Engineer: The target is YfkJ, a low molecular weight protein-tyrosine-phosphatase from Akkermansia. Its sequence is: MNASEPYRVLFVCLGNICRSPAAEIIFKKMVKEQGLESLIESDSAGMIGYHRGCPPDARMLAALEKYGYADPGIKSRPVRKDDLEQFDLIVGMDRENLRALKQLDKNGQWEGKIVPMCFFTTRFLDEEVPDPYYGGQEGFEHVVELLEDGCFHLLKELEKRLNV

The starting minibinder has 87 residues: MKNMVFDEKSYLEMVIDLIKDQGIKNADELIELMEKMISGEIEITEESINELLEKVEDLYESNPQVTEESYKQYTIALEKVMKMLKQ

Computed backbone of the complex, before any changes:
């Protein structure tokens, strides 16, 4: 069987400046470390377009840098309707993201693609990746730790299911 | 659309992967039970997850390779299955 196209993951949060670009950055590094860039691709987007064109939040980038991750130049964008078709998996950070994604999928056609980020975590009982925007540095670092845990297991599941 | 399903079986697969990646020996009975639950030979219920939790505790108590951190990971994954069963 020929699988000519990569598996595509979209990470989604509210504004696409903290949680979802952090997930994309972390996940891309893990994919690269496994040599899987031609098989697994990712992007991030926000449920709102308020920050369109902006880089990730500087405090989020500082926390990521502390954990060894560098921004490849992400610019914020809103979720588009065709994202539901073009991506194979859509990962929301919290219940509001998931609700909004399901509302965008009006007939439930792609409900099986929409999953919470914390589905994949094994080190934390948290059901959501909390929005760090109004908190201090500990909030941004907690987000990095949640996303490392979740992205690691997400990649492990994809490797297994893609037979790589 | 690539046909991937992420459900309660995924958590059992994650626990098996953790045990194998962590090099835990003498976990064959626990792994075999989870494999039967993944295949559908054994139904995933509150009762069968409670049996898994008991076996995870037994493994932790009897096997020095299982750290407190590993035990916590296995139990968190199984508790997430319990939450899904209640939804």
């Amino acid at each position: 069987m020929n699988a000519s196209e990569p598996y595509r993951v979209l990470f989604v949060c509210l504004g696409n400046i903290c949680r979802s670009p952090a997930a994309e950055i972390i996940f891309k590094k893990m994919v690269k470390e496994q040599g899987l860039e031609s098989l697994i691709e990712s992007d991030s987007a926000g449920m709102i377009g308020y920050h369109r064109g902006c880089p990730p939040d500087a405090r989020m980038l500082a926390a990521l840098e502390k954990y060894g991750y560098a921004d490849p130049g992400i610019k914020s964008r809103p979720v588009r309707k065709d994202d539901l078709e073009q991506f194979d998996l859509i990962v929301g950070m919290d219940r509001e993201n998931l609700r909004a994604l399901k509302q965008l999928d009006k007939n439930g056609q792609w409900e099986g693609k929409i999953v919470p980020m914390c589905f994949f975590t094994t080190r934390f009982l948290d059901e959501e990746v909390p929005d760090p925007y109004y908190g201090g540095q500990e909030g941004f670092e907690h987000v990095v730790e949640l996303l490392e845990d979740g992205c690691f297991h997400l990649l492990k599941e994809l490797e297994k299911r893609l037979n790589v | 659309m690539k046909n991937m399903v992420f459900d309660e079986k995924s958590y059992l697969e994650m626990v098996i992967d953790l045990i194998k990646d962590q090099g835990i020996k003498n976990a064959d009975e626990l792994i075999e039970l989870m494999e039967k639950m993944i295949s559908g030979e054994i139904e995933i219920t509150e009762e069968s997850i409670n049996e898994l939790l008991e076996k995870v505790e037994d493994l932790y108590e009897s096997n020095p390779q299982v750290t407190e951190e590993s035990y916590k990971q296995y139990t968190i994954a199984l508790e997430k299955v319990m939450k899904m069963l209640k939804q």

Where does it sit?

Analyst: Its N-terminal loop and helix 1 cover a hydrophobic patch around target Y7, F119 and F120, while helix 4 follows the target loop from T121 to E127. All structures are computed, and each effect comes from comparing predicted interfaces rather than from measurement.

Engineer: Binder loop residue K2 salt-bridges target D88 and hydrogen-bonds to the backbone of E5 and P6. Binder E79, in helix 4, grazes target L125. Does K2Y with E79K improve binding, or is it a liability?

Analyst: Neither; it's predicted to be neutral, so the start remains our reference. Y2 trades those polar bonds for packing against target Y7 and L162, which may compensate, and K79 stays peripheral.

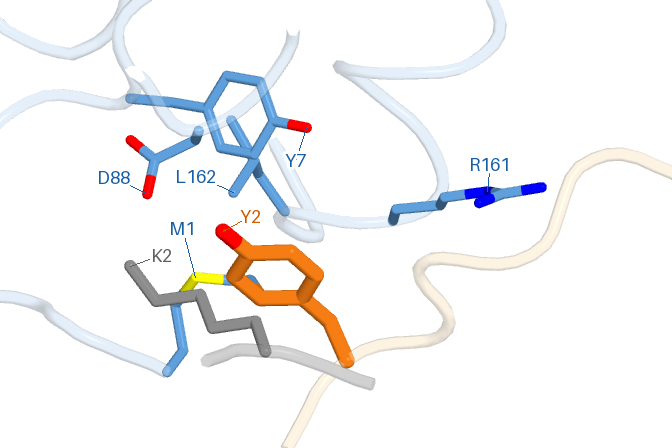
K2Y near target Y7, D88 and L162, with the old side chain overlaid in gray, the new one in orange and target residues in blue. In every panel, a dashed line is a polar contact in that particular model; a bond that most other predictions lack is treated as absent in the text.

Engineer: In helix 4, Q73 hydrogen-bonds to target T122, and K83 pairs with target E127. Rate Q73Y with K83Y: helps, hurts, or neutral?

Analyst: Hurts badly, by prediction. Y73 rests against target T122 and H153, and Y83 against target E127, but both polar bonds vanish. Binder M14 also leaves target F119 and F120, so the damage may extend into helix 1.

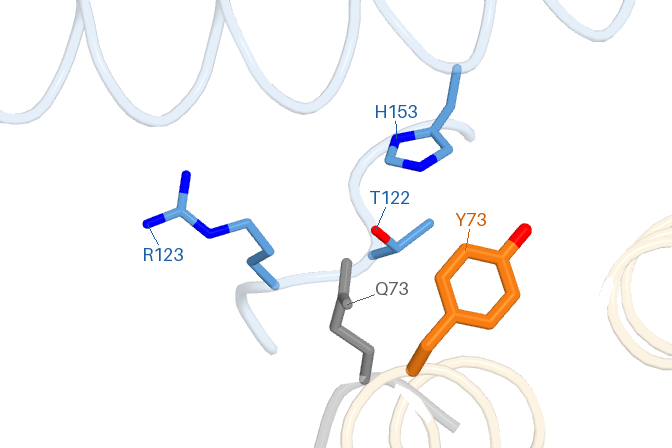
Q73Y with target T122, R123 and H153.

Engineer: Binder loop residue M4 nestles among target Y7, L158, R161 and L162. How does M4W, with Q73R beside target T122, change affinity?

Analyst: It's expected to fall sharply. W4 reaches target L89 and E157 but loses L162, and binder K2 loses its backbone bonds, suggesting that the ring displaces the loop. R73 sits near the like charge of target R123. Either could be responsible.

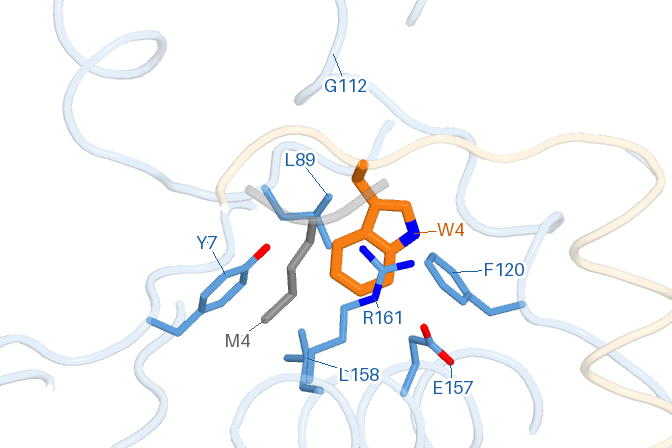
M4W with target Y7, L89, E157, L158 and R161.

Engineer: D17, in helix 1, pairs with target K160 but lies near the acidic E157. Is D17Y, with M4L in that same pocket, an improvement or a liability?

Analyst: A predicted liability. L4 keeps only target Y7 and R161, while Y17 gives up its salt bridge to lie against target F152 and K156. Binder D21 loses its bridge too. Poorer pocket filling and lost charge pairing may both contribute.

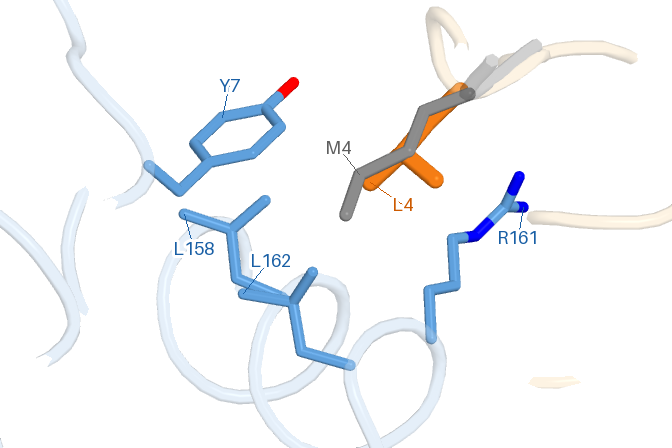
M4L with target Y7, L158, R161 and L162.

Engineer: E8 in helix 1 and L53 in helix 3 have no consistent target contact. Does E8K with L53F help, hurt, or do neither?

Analyst: It helps predicted binding, and this variant becomes the reference. Neither new residue engages the target, though binder E79 now settles against target L125. The contacts don't really explain the gain.

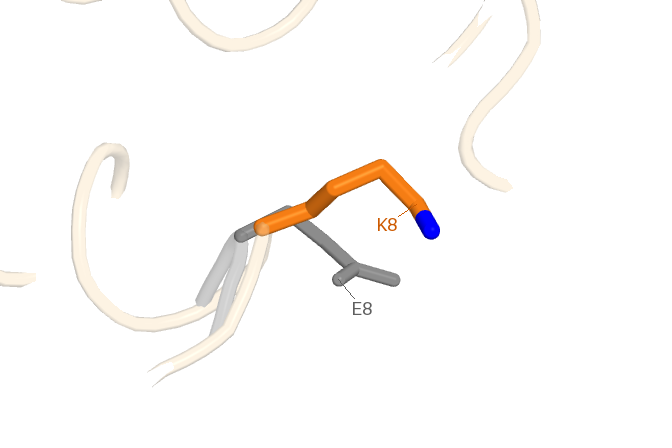
E8K, with no target residue close enough to draw.

Engineer: Binder loop residue F6 sits among target L89, F119, F120, E157 and R161. What does F6Y do to affinity?

Analyst: Probably lowers it, the prediction says. Y6 keeps target F119 but shifts toward V115 and P116, and binder M4 loses target Y7 and L162. The added hydroxyl likely fits poorly in this largely nonpolar pocket.

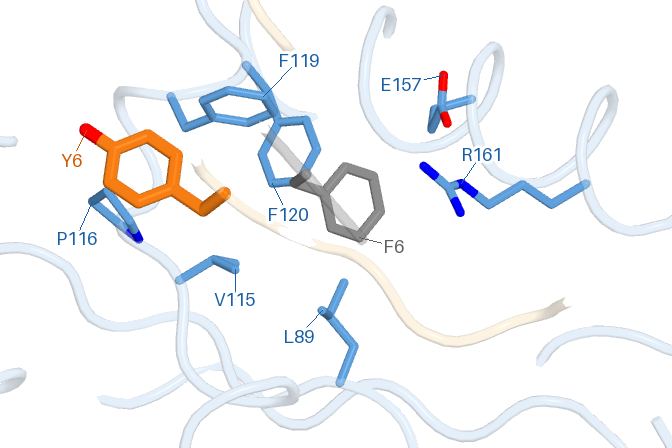
F6Y with target L89, V115, P116, F119 and F120.

Engineer: Y11, in helix 1, leans on target F119 and hydrogen-bonds to its backbone. Does Y11R, with Q73F at the target T122 contact, improve binding, or is it a liability?

Analyst: It's a liability as modelled. R11 retains both interactions and adds a bond to target T121's backbone, but F73 touches only target R123. Losing T122 is a plausible cause, though the mutations aren't separated.

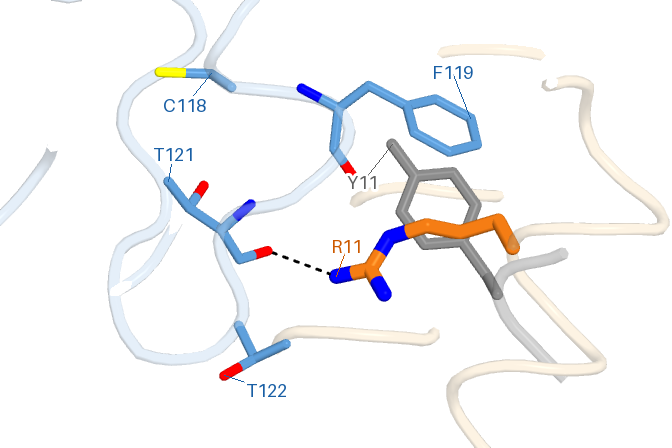
Y11R with target C118, F119, T121 and T122.

Engineer: How would you rate M4Q alone, replacing the methionine between target Y7 and L162?

Analyst: It hurts predicted binding. Q4 only brushes target G112 and R161. Glutamine is about as long as methionine, so the pocket appears to need nonpolar character as well as reach.

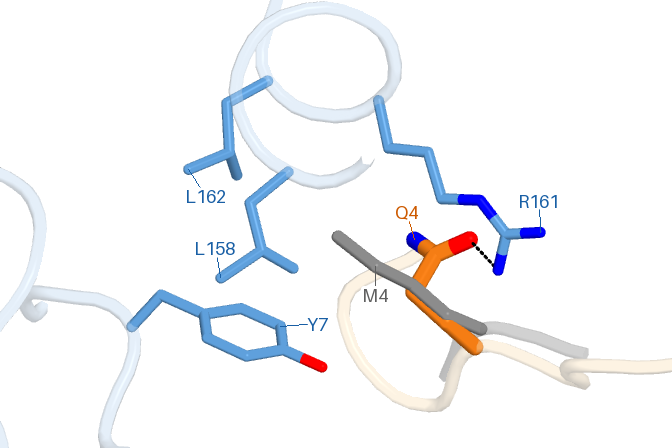
M4Q with target Y7, L158, R161 and L162.

Engineer: How does affinity respond to M4I in that pocket, plus V81I at a helix 4 position with no target partner?

Analyst: It's expected to stay about the same, so the reference stands. I4 holds target Y7, R161 and L162, while I81 stays out of contact. Unlike leucine, isoleucine keeps L162, which may be why it's tolerated.

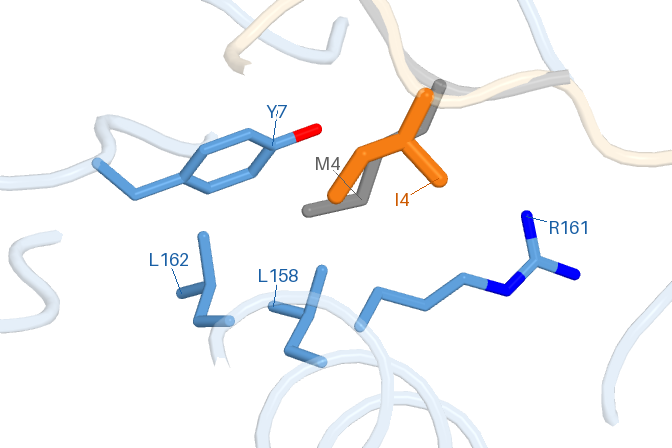
M4I with target Y7, L158, R161 and L162.

Engineer: K72, in helix 4, skims target T122 and R123. Is K72E an improvement or a liability?

Analyst: Neither, by prediction, and it isn't kept. E72 forms no lasting contact with the target. An opposite charge near R123 apparently offers little without an actual pairing.

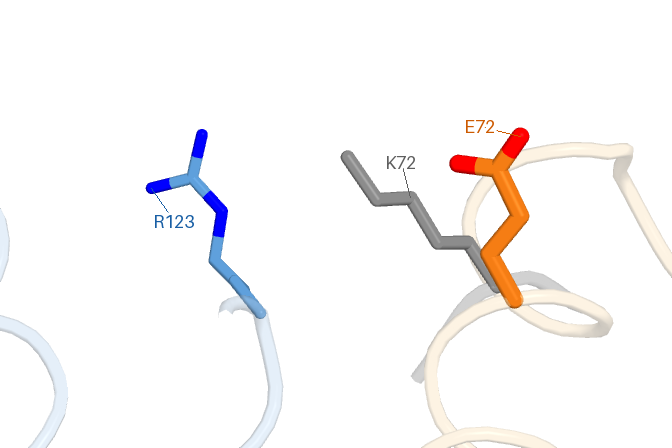
K72E with target R123.

Engineer: Binder D17 pairs with target K160, and binder Q73 bonds to target T122. Rate D17E with Q73E: helps, hurts, or neutral?

Analyst: Hurts, as computed. E73 keeps the hydrogen bond and gains a salt bridge to target R123, but E17 loses touch with the target. The longer acid may simply miss K160, although this pair can't establish that.

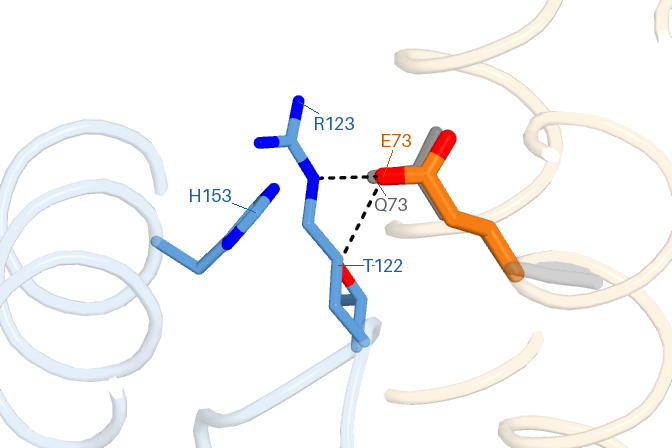
Q73E with target T122, R123 and H153.

Engineer: M14, in helix 1, touches target F120. How does M14W, with M4V in the pocket by target Y7, change affinity?

Analyst: Predicted affinity drops. W14 spreads over target F119, F120 and T122 and hydrogen-bonds to E157, but binder Q73 loses target T122. V4 misses target L158 and L162. Crowding at one position and underfilling at the other are both plausible.

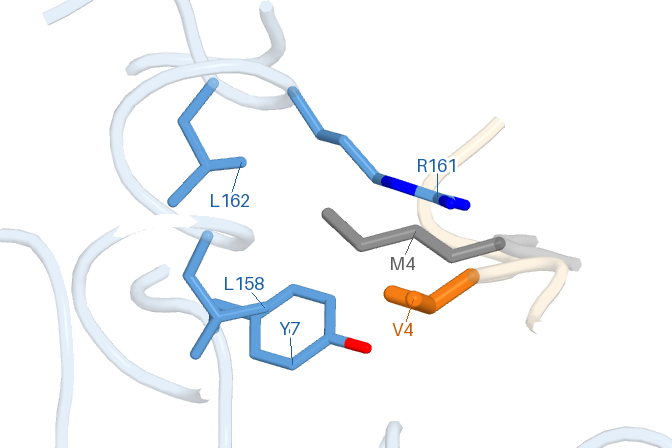
M4V with target Y7, L158, R161 and L162.

Engineer: Y11I and Q73R replace the binder's hydrogen-bond partners for target F119 and T122. Do they improve binding, or are they a liability?

Analyst: Neither; they're modelled as neutral and aren't carried forward. I11 still lies against target F119. R73 bonds to target T122 and H153 and salt-bridges D149. Arginine can therefore fit here, which casts suspicion on M4W in the earlier pairing, though the backgrounds differ.

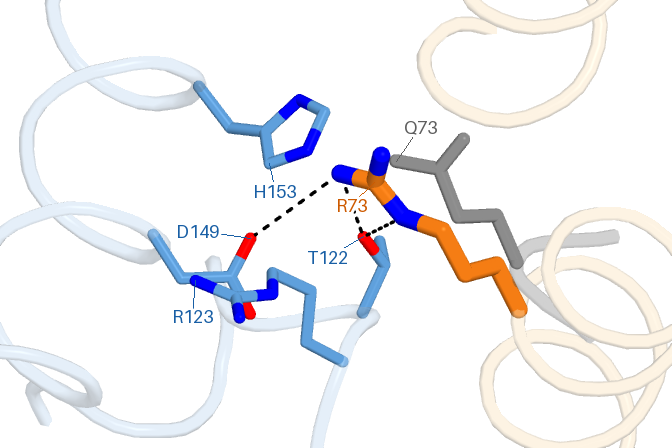
Q73R with target T122, R123, D149 and H153.

Engineer: Binder loop residue D7 only grazes target F119, where binder Y11 bonds. How do you rate D7S with Y11I?

Analyst: Neutral in the prediction, so the reference holds. S7 remains marginal, and I11 again contacts target F119 without a hydrogen bond, suggesting that bond is dispensable.

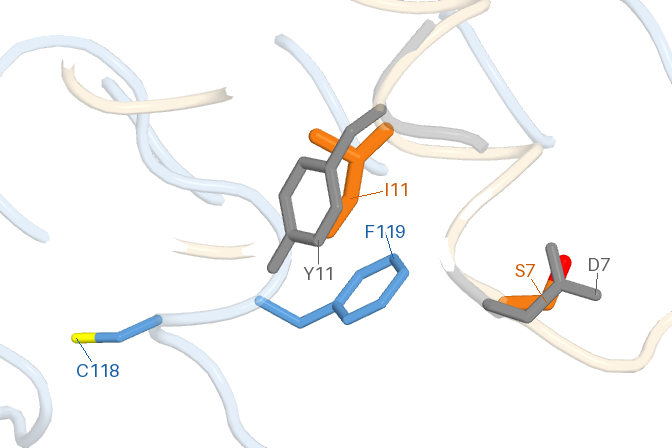
Y11I and D7S with target C118 and F119.

Engineer: How does Y11M alone, at that same contact with target F119, change affinity?

Analyst: It's predicted to raise it, and this becomes the reference. M11 rests on target F119, and binder K83 adds packing against target E127. A flexible nonpolar chain may fit the ring better than tyrosine or branched isoleucine, though the contacts alone don't distinguish it from isoleucine.

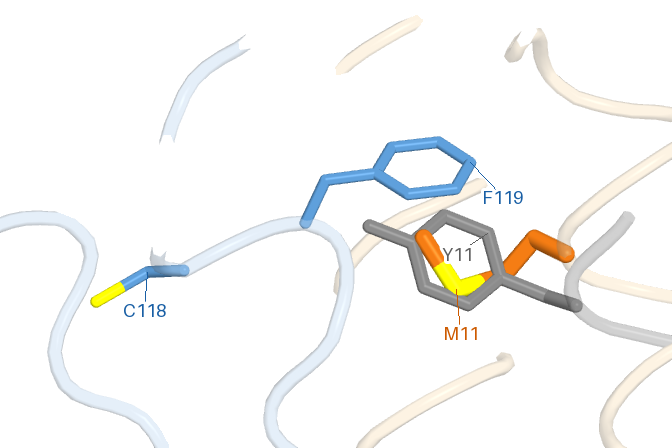
Y11M with target C118 and F119.

Engineer: S10, in helix 1, touches target F119 and hydrogen-bonds to R161. A77, in helix 4, has no regular target partner. Does S10A with A77L improve binding, or is it a liability?

Analyst: It improves modelled binding, and both mutations are kept. A10 loses the hydrogen bond and is left with glancing contacts, while L77 reaches target T122. That packing may outweigh the loss, and alanine favors helices, but neither mutation can be credited alone.

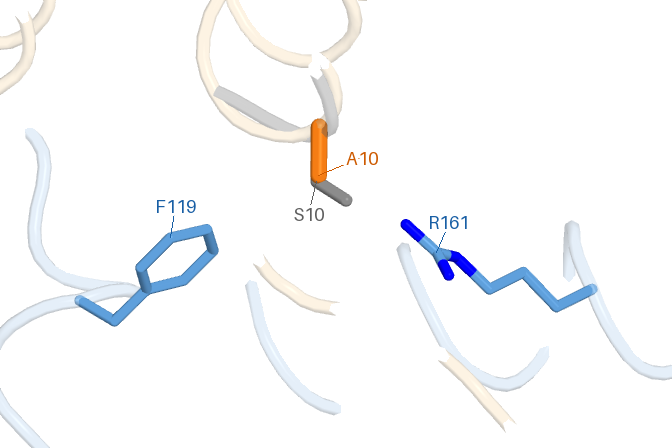
S10A with target F119 and R161.

Engineer: Which design is best overall?

Analyst: The one carrying E8K, S10A, Y11M, L53F and A77L. It's predicted to bind far better than the start, with a confidently modelled interface: MKNMVFDKKAMLEMVIDLIKDQGIKNADELIELMEKMISGEIEITEESINELFEKVEDLYESNPQVTEESYKQYTILLEKVMKMLKQ

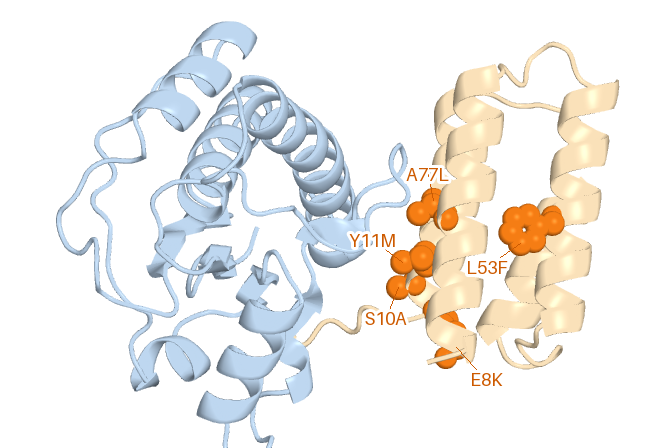
The final complex, with the target in pale blue, the binder in pale orange and the mutated side chains as orange spheres.

Engineer: What does this target want from a binder?

Analyst: The predictions favor closely fitted nonpolar side chains at the center. That means methionine or isoleucine at binder position 4, reaching target Y7 and L162, phenylalanine at 6, and methionines at 11 and 14 over target F119 and F120. Leucine at 77, against target T122, is favored together with alanine at 10.

Around these, the best design keeps binder K2, D17, D21 and K83 paired with target D88, K160, K156 and E127, respectively. Binder I76 lies along the target loop, K80 bonds to the target backbone, and position 73 seems to want a side chain that hydrogen-bonds to target T122.

The predictions disfavor glutamine at 4 and tyrosine at 6. Less certainly, because they come in pairs, they argue against tryptophan, leucine or valine at 4, tryptophan at 14, aromatics at 73, and replacements that break the salt bridge at 17.